A nanobody against the bacterial addiction module antitoxin RelB

Target sequence: MAVTFTVRYHSKVVADDIPALSPTWKERVRGAVESKLTLTPENYGKPLRQSLHGYRKLRVGDYRVVFRIERETVYVLAILHRSVVYKKAEERVKGKTF

Starting nanobody, numbered sequentially along the chain: QVQLQESGGGLVQAGGSLRLSCTASGRTFSFLTMGWFRQAPGKEREFVATVGWSGRRTDYADSVKGRFTISRDNAKNTVYLQMNSLKPEDTAVYYCAASYSLGVRPREDYDYWGQGTQVTVSS

Folding the sequences together gives this model.
């Protein structure tokens, strides 16, 4: 039986990122996370460096899903527009944990 | 904040059916994993069923498999529990629950809860 990964969100993704998405972007991001990150998440997203070492960045149109993989869980750090994602993800990794 | 409201509970004879509904507030329903739990008098709250964001990923407690069906309507911000072939041991308060996490089962992974609706199955 294929392993299905659990997805967990950083508190700011729940409080800020998801509510800020338009209905269309909510559907696109949700679909991408379900189809790409729940079965073989290691096949998706570009590895990040420096302060975001261990994280990956999945492109969904103008948005980026920053995530890491630990055991059978995908931890989503940010769902943000490409123009701000790196700076805000760096702030989050230095702050509160999941 | 997500607020959950259950409805559809009641009294039914063994072998009968009931359909529970749970409506969620807010505009993030499509990112919520929805679940049903139940608690009989003197017992701990136990998992009944869960449904993922799109409705495709479902899971059930062994005691209800084949009899209960969880479903959701994202347009109506509503999750359902269709309960067929009810038994007296299904008597409990049924709680709707929600989590932003996907693929979760223990009650500790659910962050939002309704107030519950009583289901009583008479013999």
């Amino acid at each position: 039986m294929a392993v299905t990964f659990t997805v967990r969100y950083h508190s700011k993704v729940v409080a800020d990122d998801i509510p800020a998405l338009s209905p269309t972007w909510k559907e696109r991001v949700r679909g991408a996370v379900e189809s790409k990150l729940t079965l073989t998440p290691e096949n998706y997203g570009k590895p990040l460096r420096q302060s975001l070492h261990g994280y990956r960045k999945l492109r969904v149109g103008d948005y980026r899903v920053v995530f890491r993989i630990e055991r059978e869980t995908v931890y989503v750090l940010a769902i943000l527009h490409r123009s701000v994602v790196y700076k805000k993800a760096e702030e989050r990794v230095k702050g509160k944990t999941f | 904040q997500v607020q959950l409201q259950e409805s559809g509970g009641g009294l039914v004879q063994a072998g009968g059916s009931l359909r529970l509904s749970c409506t969620a507030s807010g505009r993030t329903f499509s990112f919520l994993t929805m679940g049903w739990f139940r608690q009989a008098p003197g017992k701990e709250r136990e998992f009944v069923a869960t449904v993922g964001w799109s409705g495709r990923r479902t899971d059930y407690a062994d005691s209800v498999k084949g009899r209960f069906t969880i479903s959701r309507d994202n347009a109506k911000n509503t999750v359902y529990l269709q309960m067929n072939s009810l038994k007296p041991e299904d008597t409990a308060v049924y709680y709707c629950a929600a989590s932003y996490s996907l693929g979760v089962r223990p009650r500790e992974d659910y962050d939002y809860w309704g107030q519950g609706t009583q289901v009583t199955v008479s013999s």

Every structure and binding effect described here was predicted by computation, not measured.

The first candidate combined R27Q, Y100V and G103Q, and it underperformed the starting design in silico. Binder Y100 in CDR3 had rested against target Y9, V14 and I18, while binder R27 and G103 only grazed the target. Valine may have been too short for that hydrophobic patch, but the complex could not be modelled reliably and no single mutation could be blamed.

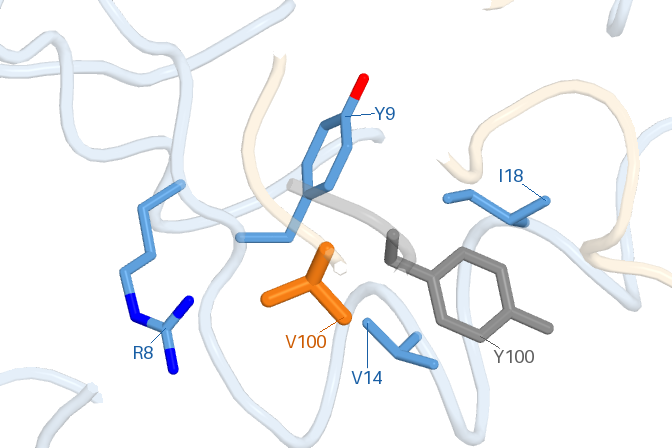
Y100V beside target R8, Y9, V14 and I18, with the old side chain gray, the new one orange and target residues blue. Dashes in these pictures mark polar contacts in a single prediction; some don't hold up in repeat predictions, and the text doesn't count them.

S30N, F31M and Y100F together decreased predicted affinity. Binder F31 in CDR1 had nestled among target Y9, I18, K26, V29 and R30, whereas binder S30 was peripheral. The new placement was uncertain, but flexible methionine may have filled that site less well than a ring.

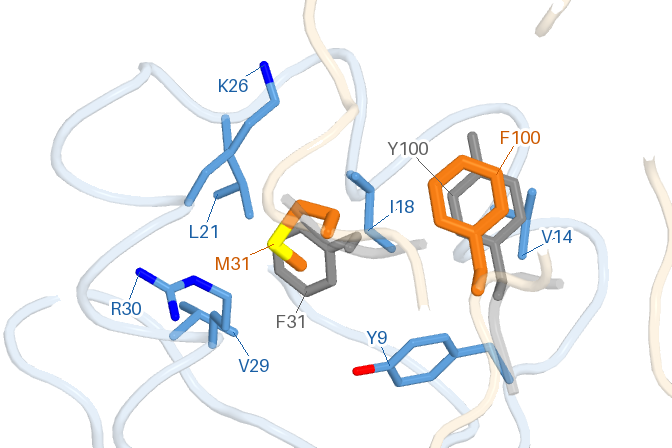
F31M and Y100F near target Y9, V14, I18, K26, V29 and R30.

W53V in CDR2 was predicted to be harmful. The tryptophan had covered target V7, Y9, R30, V33 and E34. No dependable pose emerged with valine, suggesting that the starting design relied on that broad contact.

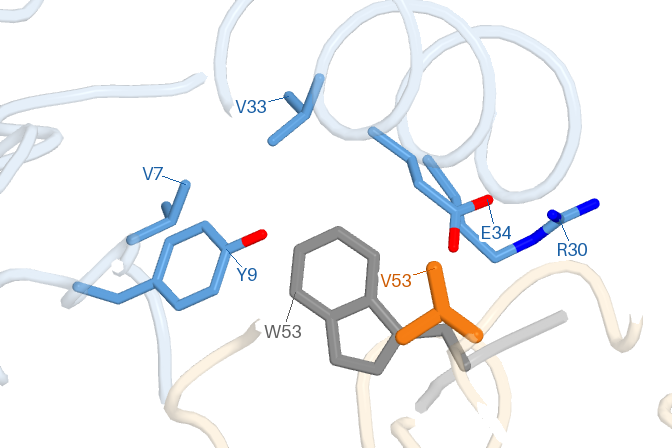
W53V beside target V7, Y9, R30, V33 and E34.

R57Y, also in CDR2, made the nanobody less likely to bind, by the model. The arginine had lain against target T4 and hydrogen-bonded to the backbone of target F5. A rigid ring might not have reproduced that bond, though the resulting structure was too uncertain to tell.

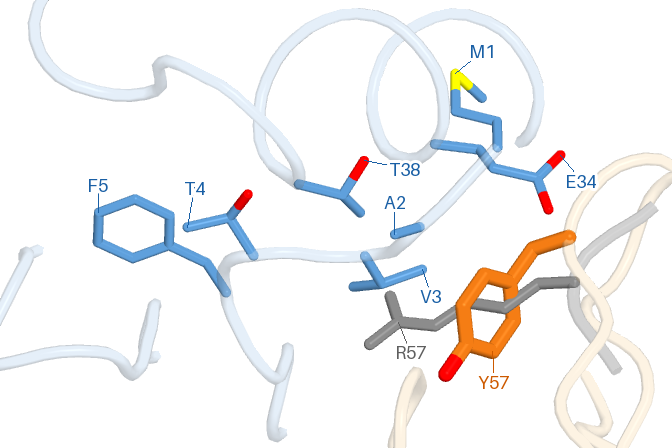
R57Y near target T4, F5, E34 and T38.

With S54V and V104E, predicted affinity decreased sharply. Binder S54 had hydrogen-bonded to target E34, which a valine side chain cannot do, and V104E put a charge where CDR3 brushed target T6 and R8. Either could have contributed, and no convincing complex was found.

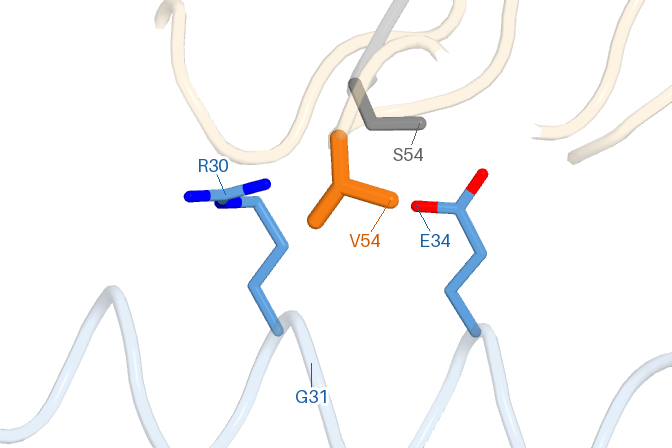
S54V beside target R30, G31 and E34.

F31A was predicted to be very harmful. It reduced the ring seated among target Y9, I18, K26, V29 and R30 to a methyl group, and the binder lost its well-defined pose. That ring was probably an anchor.

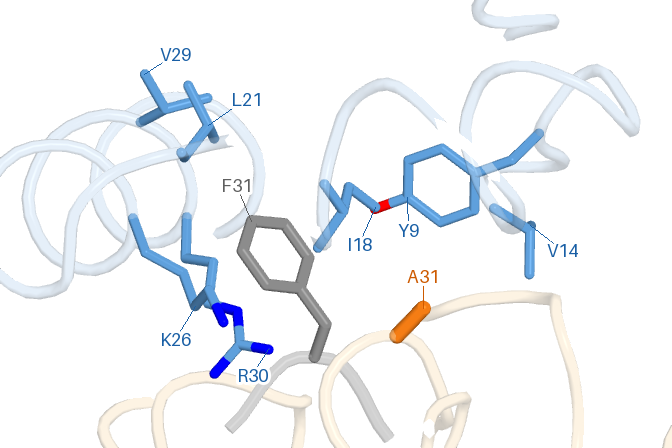
F31A among target Y9, I18, K26, V29 and R30.

S101A in CDR3 outperformed the starting design in silico and became the best design so far. Alanine leaned on target R8 just as serine had, while binder T28 lost touch with target P19. The hydroxyl appeared dispensable, but the contacts did not explain the gain.

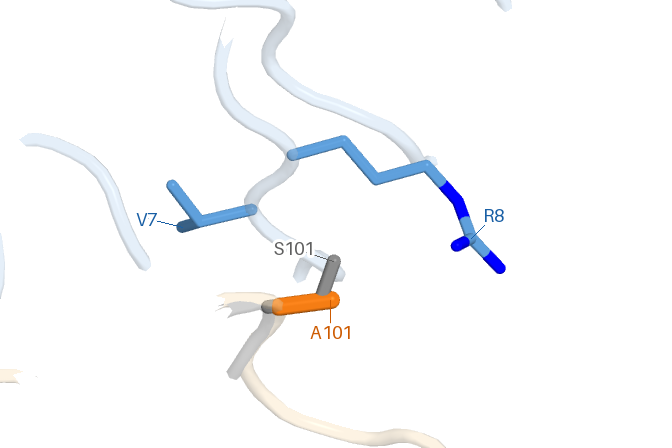
S101A beside target V7 and R8.

W53V and G103N, added to that design, increased predicted affinity and were both kept. Binder V53 retained contact only with target R30 and E34. Where glycine had hardly reached the target, binder N103 hydrogen-bonded to the backbone of target F5, bonded through its own backbone to target T6, and touched target T38. Binder L102 also reached target T38, while binder R57 let go of target T4 and F5. Since W53V alone had hurt, a firmer CDR3 grip may have made the tryptophan unnecessary, although S101A was now present too.

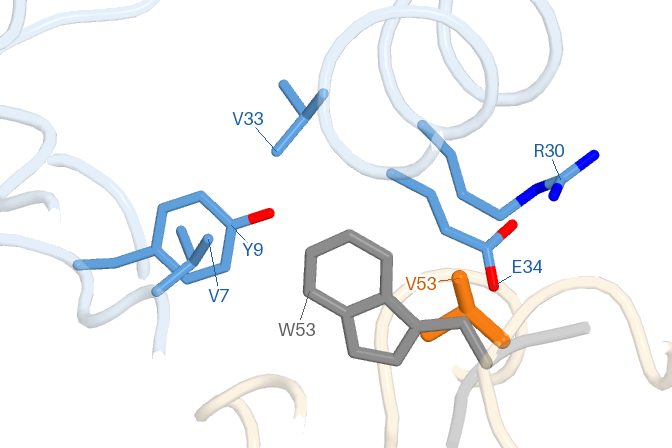
W53V near target V7, Y9, R30, V33 and E34.

T28Y with Y100R was predicted to be harmless but no better, and was not kept. Binder position 28 traded target I18 and P19 for V14. Binder R100 preserved the tyrosine's contacts with target Y9 and V14 and added hydrogen bonds to the backbone of target Y9 and F98, but brought positive charge close to target R8. That repulsion, and hydrogen bonds lost by binder S54 and N103, may have offset the gains.

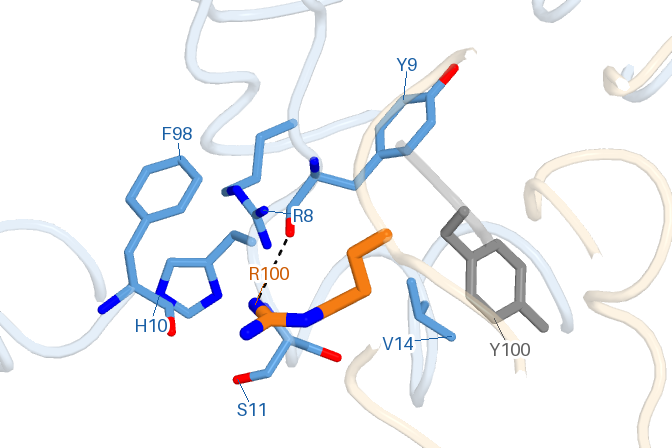
Y100R near target R8, Y9, S11, V14 and F98.

The candidate carrying V53D and V104Y was much less likely to bind, by the model, and could not be placed with confidence. Aspartate at binder position 53 may have been repelled by target E34, which the valine had touched. Alternatively, tyrosine may have crowded the spot where binder V104 skimmed target T6 and R8.

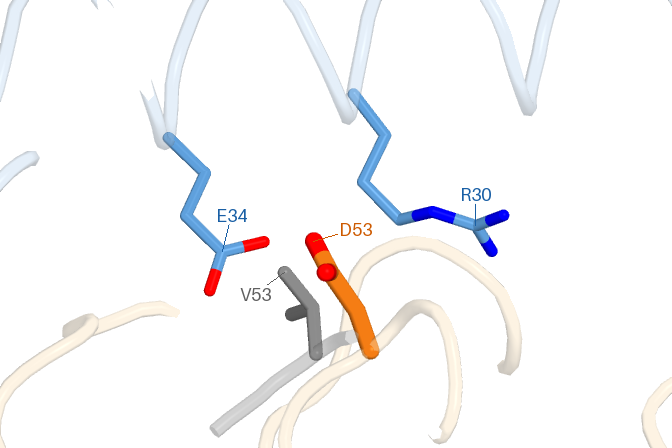
V53D beside target R30 and E34.

P106L and Y110F in CDR3 were predicted to be helpful, giving a new best design so far. Neither position made lasting contact with the target before or after, but binder Y100 regained contact with target I18. The effect was presumably indirect, perhaps through the shape of the loop.

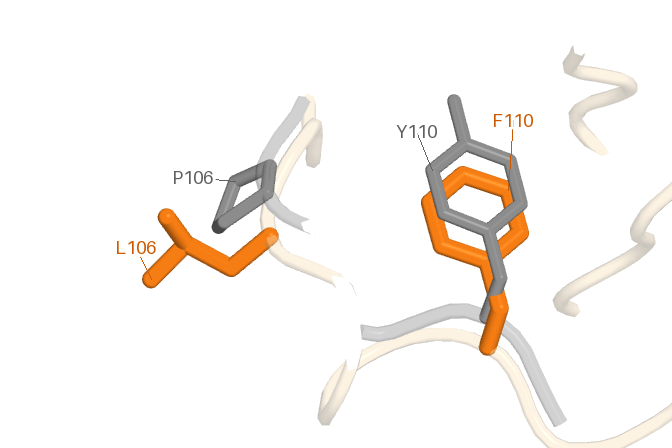
P106L and Y110F, with no target residue close enough to be drawn.

R56I in CDR2 left predicted affinity essentially unchanged and was not carried forward. It removed a salt bridge to target E34 and formed no stable contact in its place. The bridge apparently contributed little, as is common for charge pairs exposed to water.

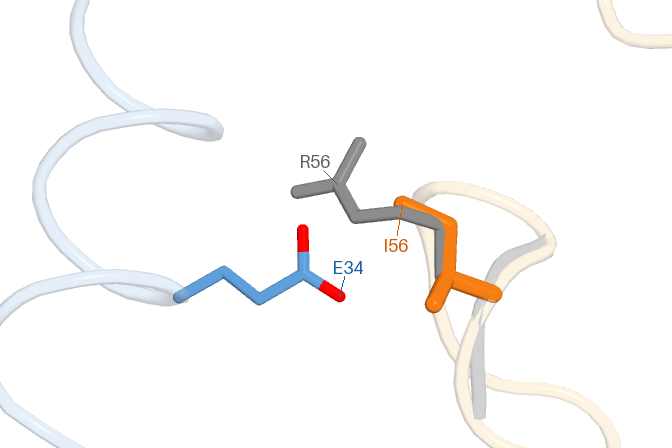
R56I near target E34.

R57I, S99T and D109P together outperformed the best design so far in silico and were kept. Binder position 57 exchanged a hydrogen bond to target T38 for a glancing contact with E34, position 109 lost its salt bridge to target R8, and position 99 stayed clear of the target. Elsewhere, binder R27 gained hydrogen bonds to target P19 and K26, while binder S54 lost its bond to target E34 and binder Y100 withdrew from target Y9 and I18. Proline may have stiffened CDR3 favorably, but these mixed changes offered no clear explanation.

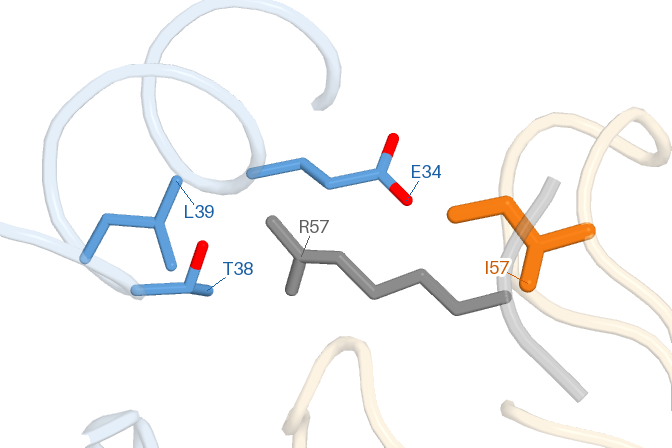
R57I near target E34, T38 and L39.

V53Y caused a large decrease in predicted affinity. The tyrosine kept valine's contacts with target R30 and E34 and added hydrogen bonds to target Y9 and E34, yet binder L102 no longer rested against target V7. Tryptophan had suited the starting design, so size alone was an unlikely cause. The ring may instead have competed with the altered CDR3.

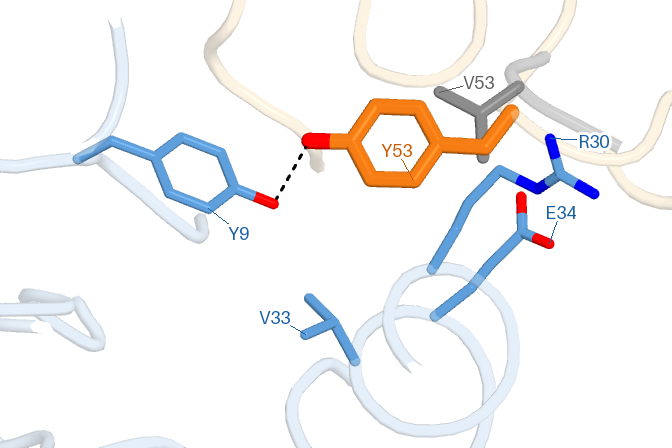
V53Y beside target Y9, R30, V33 and E34.

The combination of F31N and L102I badly underperformed in silico, with no trustworthy pose. Polar asparagine replaced the binder's ring at the largely hydrophobic site around target I18 and V29. Binder L102 had paired backbone to backbone with target V7 and touched target V7, E34 and T38, a fit that isoleucine's different branching could have disturbed. Given the F31A result, losing the ring might have been enough.

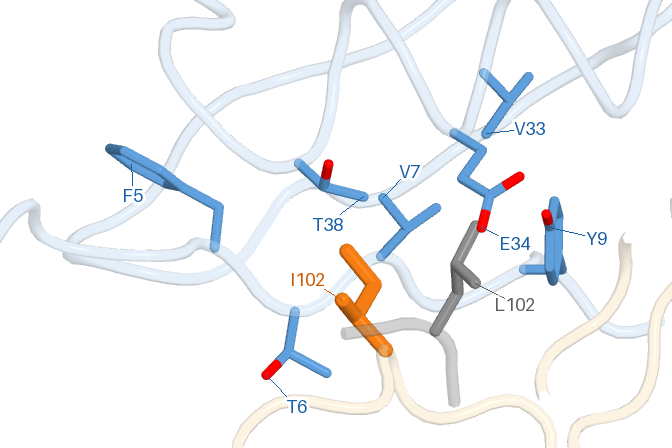
L102I, laid onto the earlier design's pose, near target V7, E34 and T38.

L102P with R105H was predicted to be very harmful. Binder P102 still touched target V7 but lost the backbone hydrogen bond, consistent with proline's missing amide hydrogen, and no longer reached target E34 or T38. Binder R105 had lain along target M1 and T4 and bonded to the backbone of target A2, whereas the shorter histidine held none of these. Neighboring binder N103 and V104 lost contacts too, suggesting that the loop had loosened.

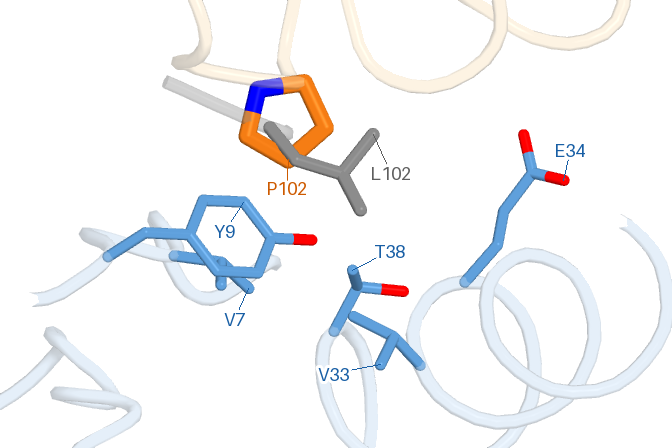
L102P beside target V7, Y9, V33, E34 and T38.

The best design overall carried W53V, R57I, S99T, S101A, G103N, P106L, D109P and Y110F. It far outperformed the start in silico, with a confidently modelled interface.

Its sequence: QVQLQESGGGLVQAGGSLRLSCTASGRTFSFLTMGWFRQAPGKEREFVATVGVSGRITDYADSVKGRFTISRDNAKNTVYLQMNSLKPEDTAVYYCAATYALNVRLREPFDYWGQGTQVTVSS

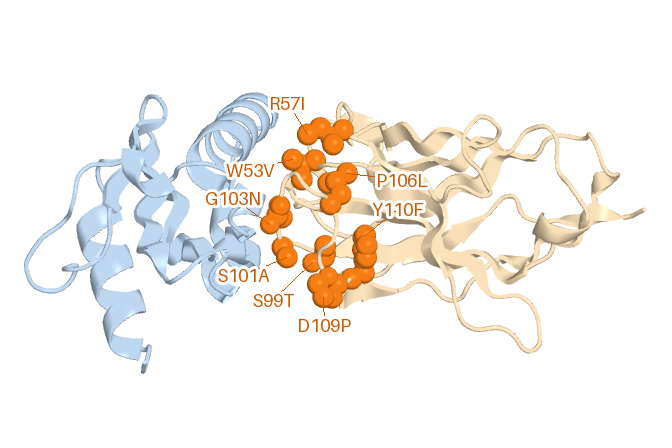
The final complex, with the target pale blue, the binder pale orange and side chains that differ from the start as orange spheres.

Against RelB, the predictions favored a CDR1 anchor and a CDR3 laid along the target's N-terminal segment. The anchor was the aromatic ring of binder F31, among target Y9, I18, K26, V29 and R30, supported by binder R27 and T28 near target P19. In CDR3, the favored arrangement had alanine at 101, leucine at 102 with its backbone bonded to target V7, asparagine at 103 bonding to target T4 and T6, compact valine at 104, and a long arginine at 105 reaching target M1 and A2. Binder Y100 touched target V14, and binder E108 paired with target R8. Several of these preferences rested only on contacts or combined mutations.

With that CDR3 in place, the predictions favored valine over tyrosine at binder position 53, and the salt bridges from positions 56 and 109 appeared expendable. They argued against shrinking F31 and, less certainly, against proline at 102, an acid at 53, or charge or bulk at 104. Extra hydrogen bonds alone did not reliably raise predicted affinity.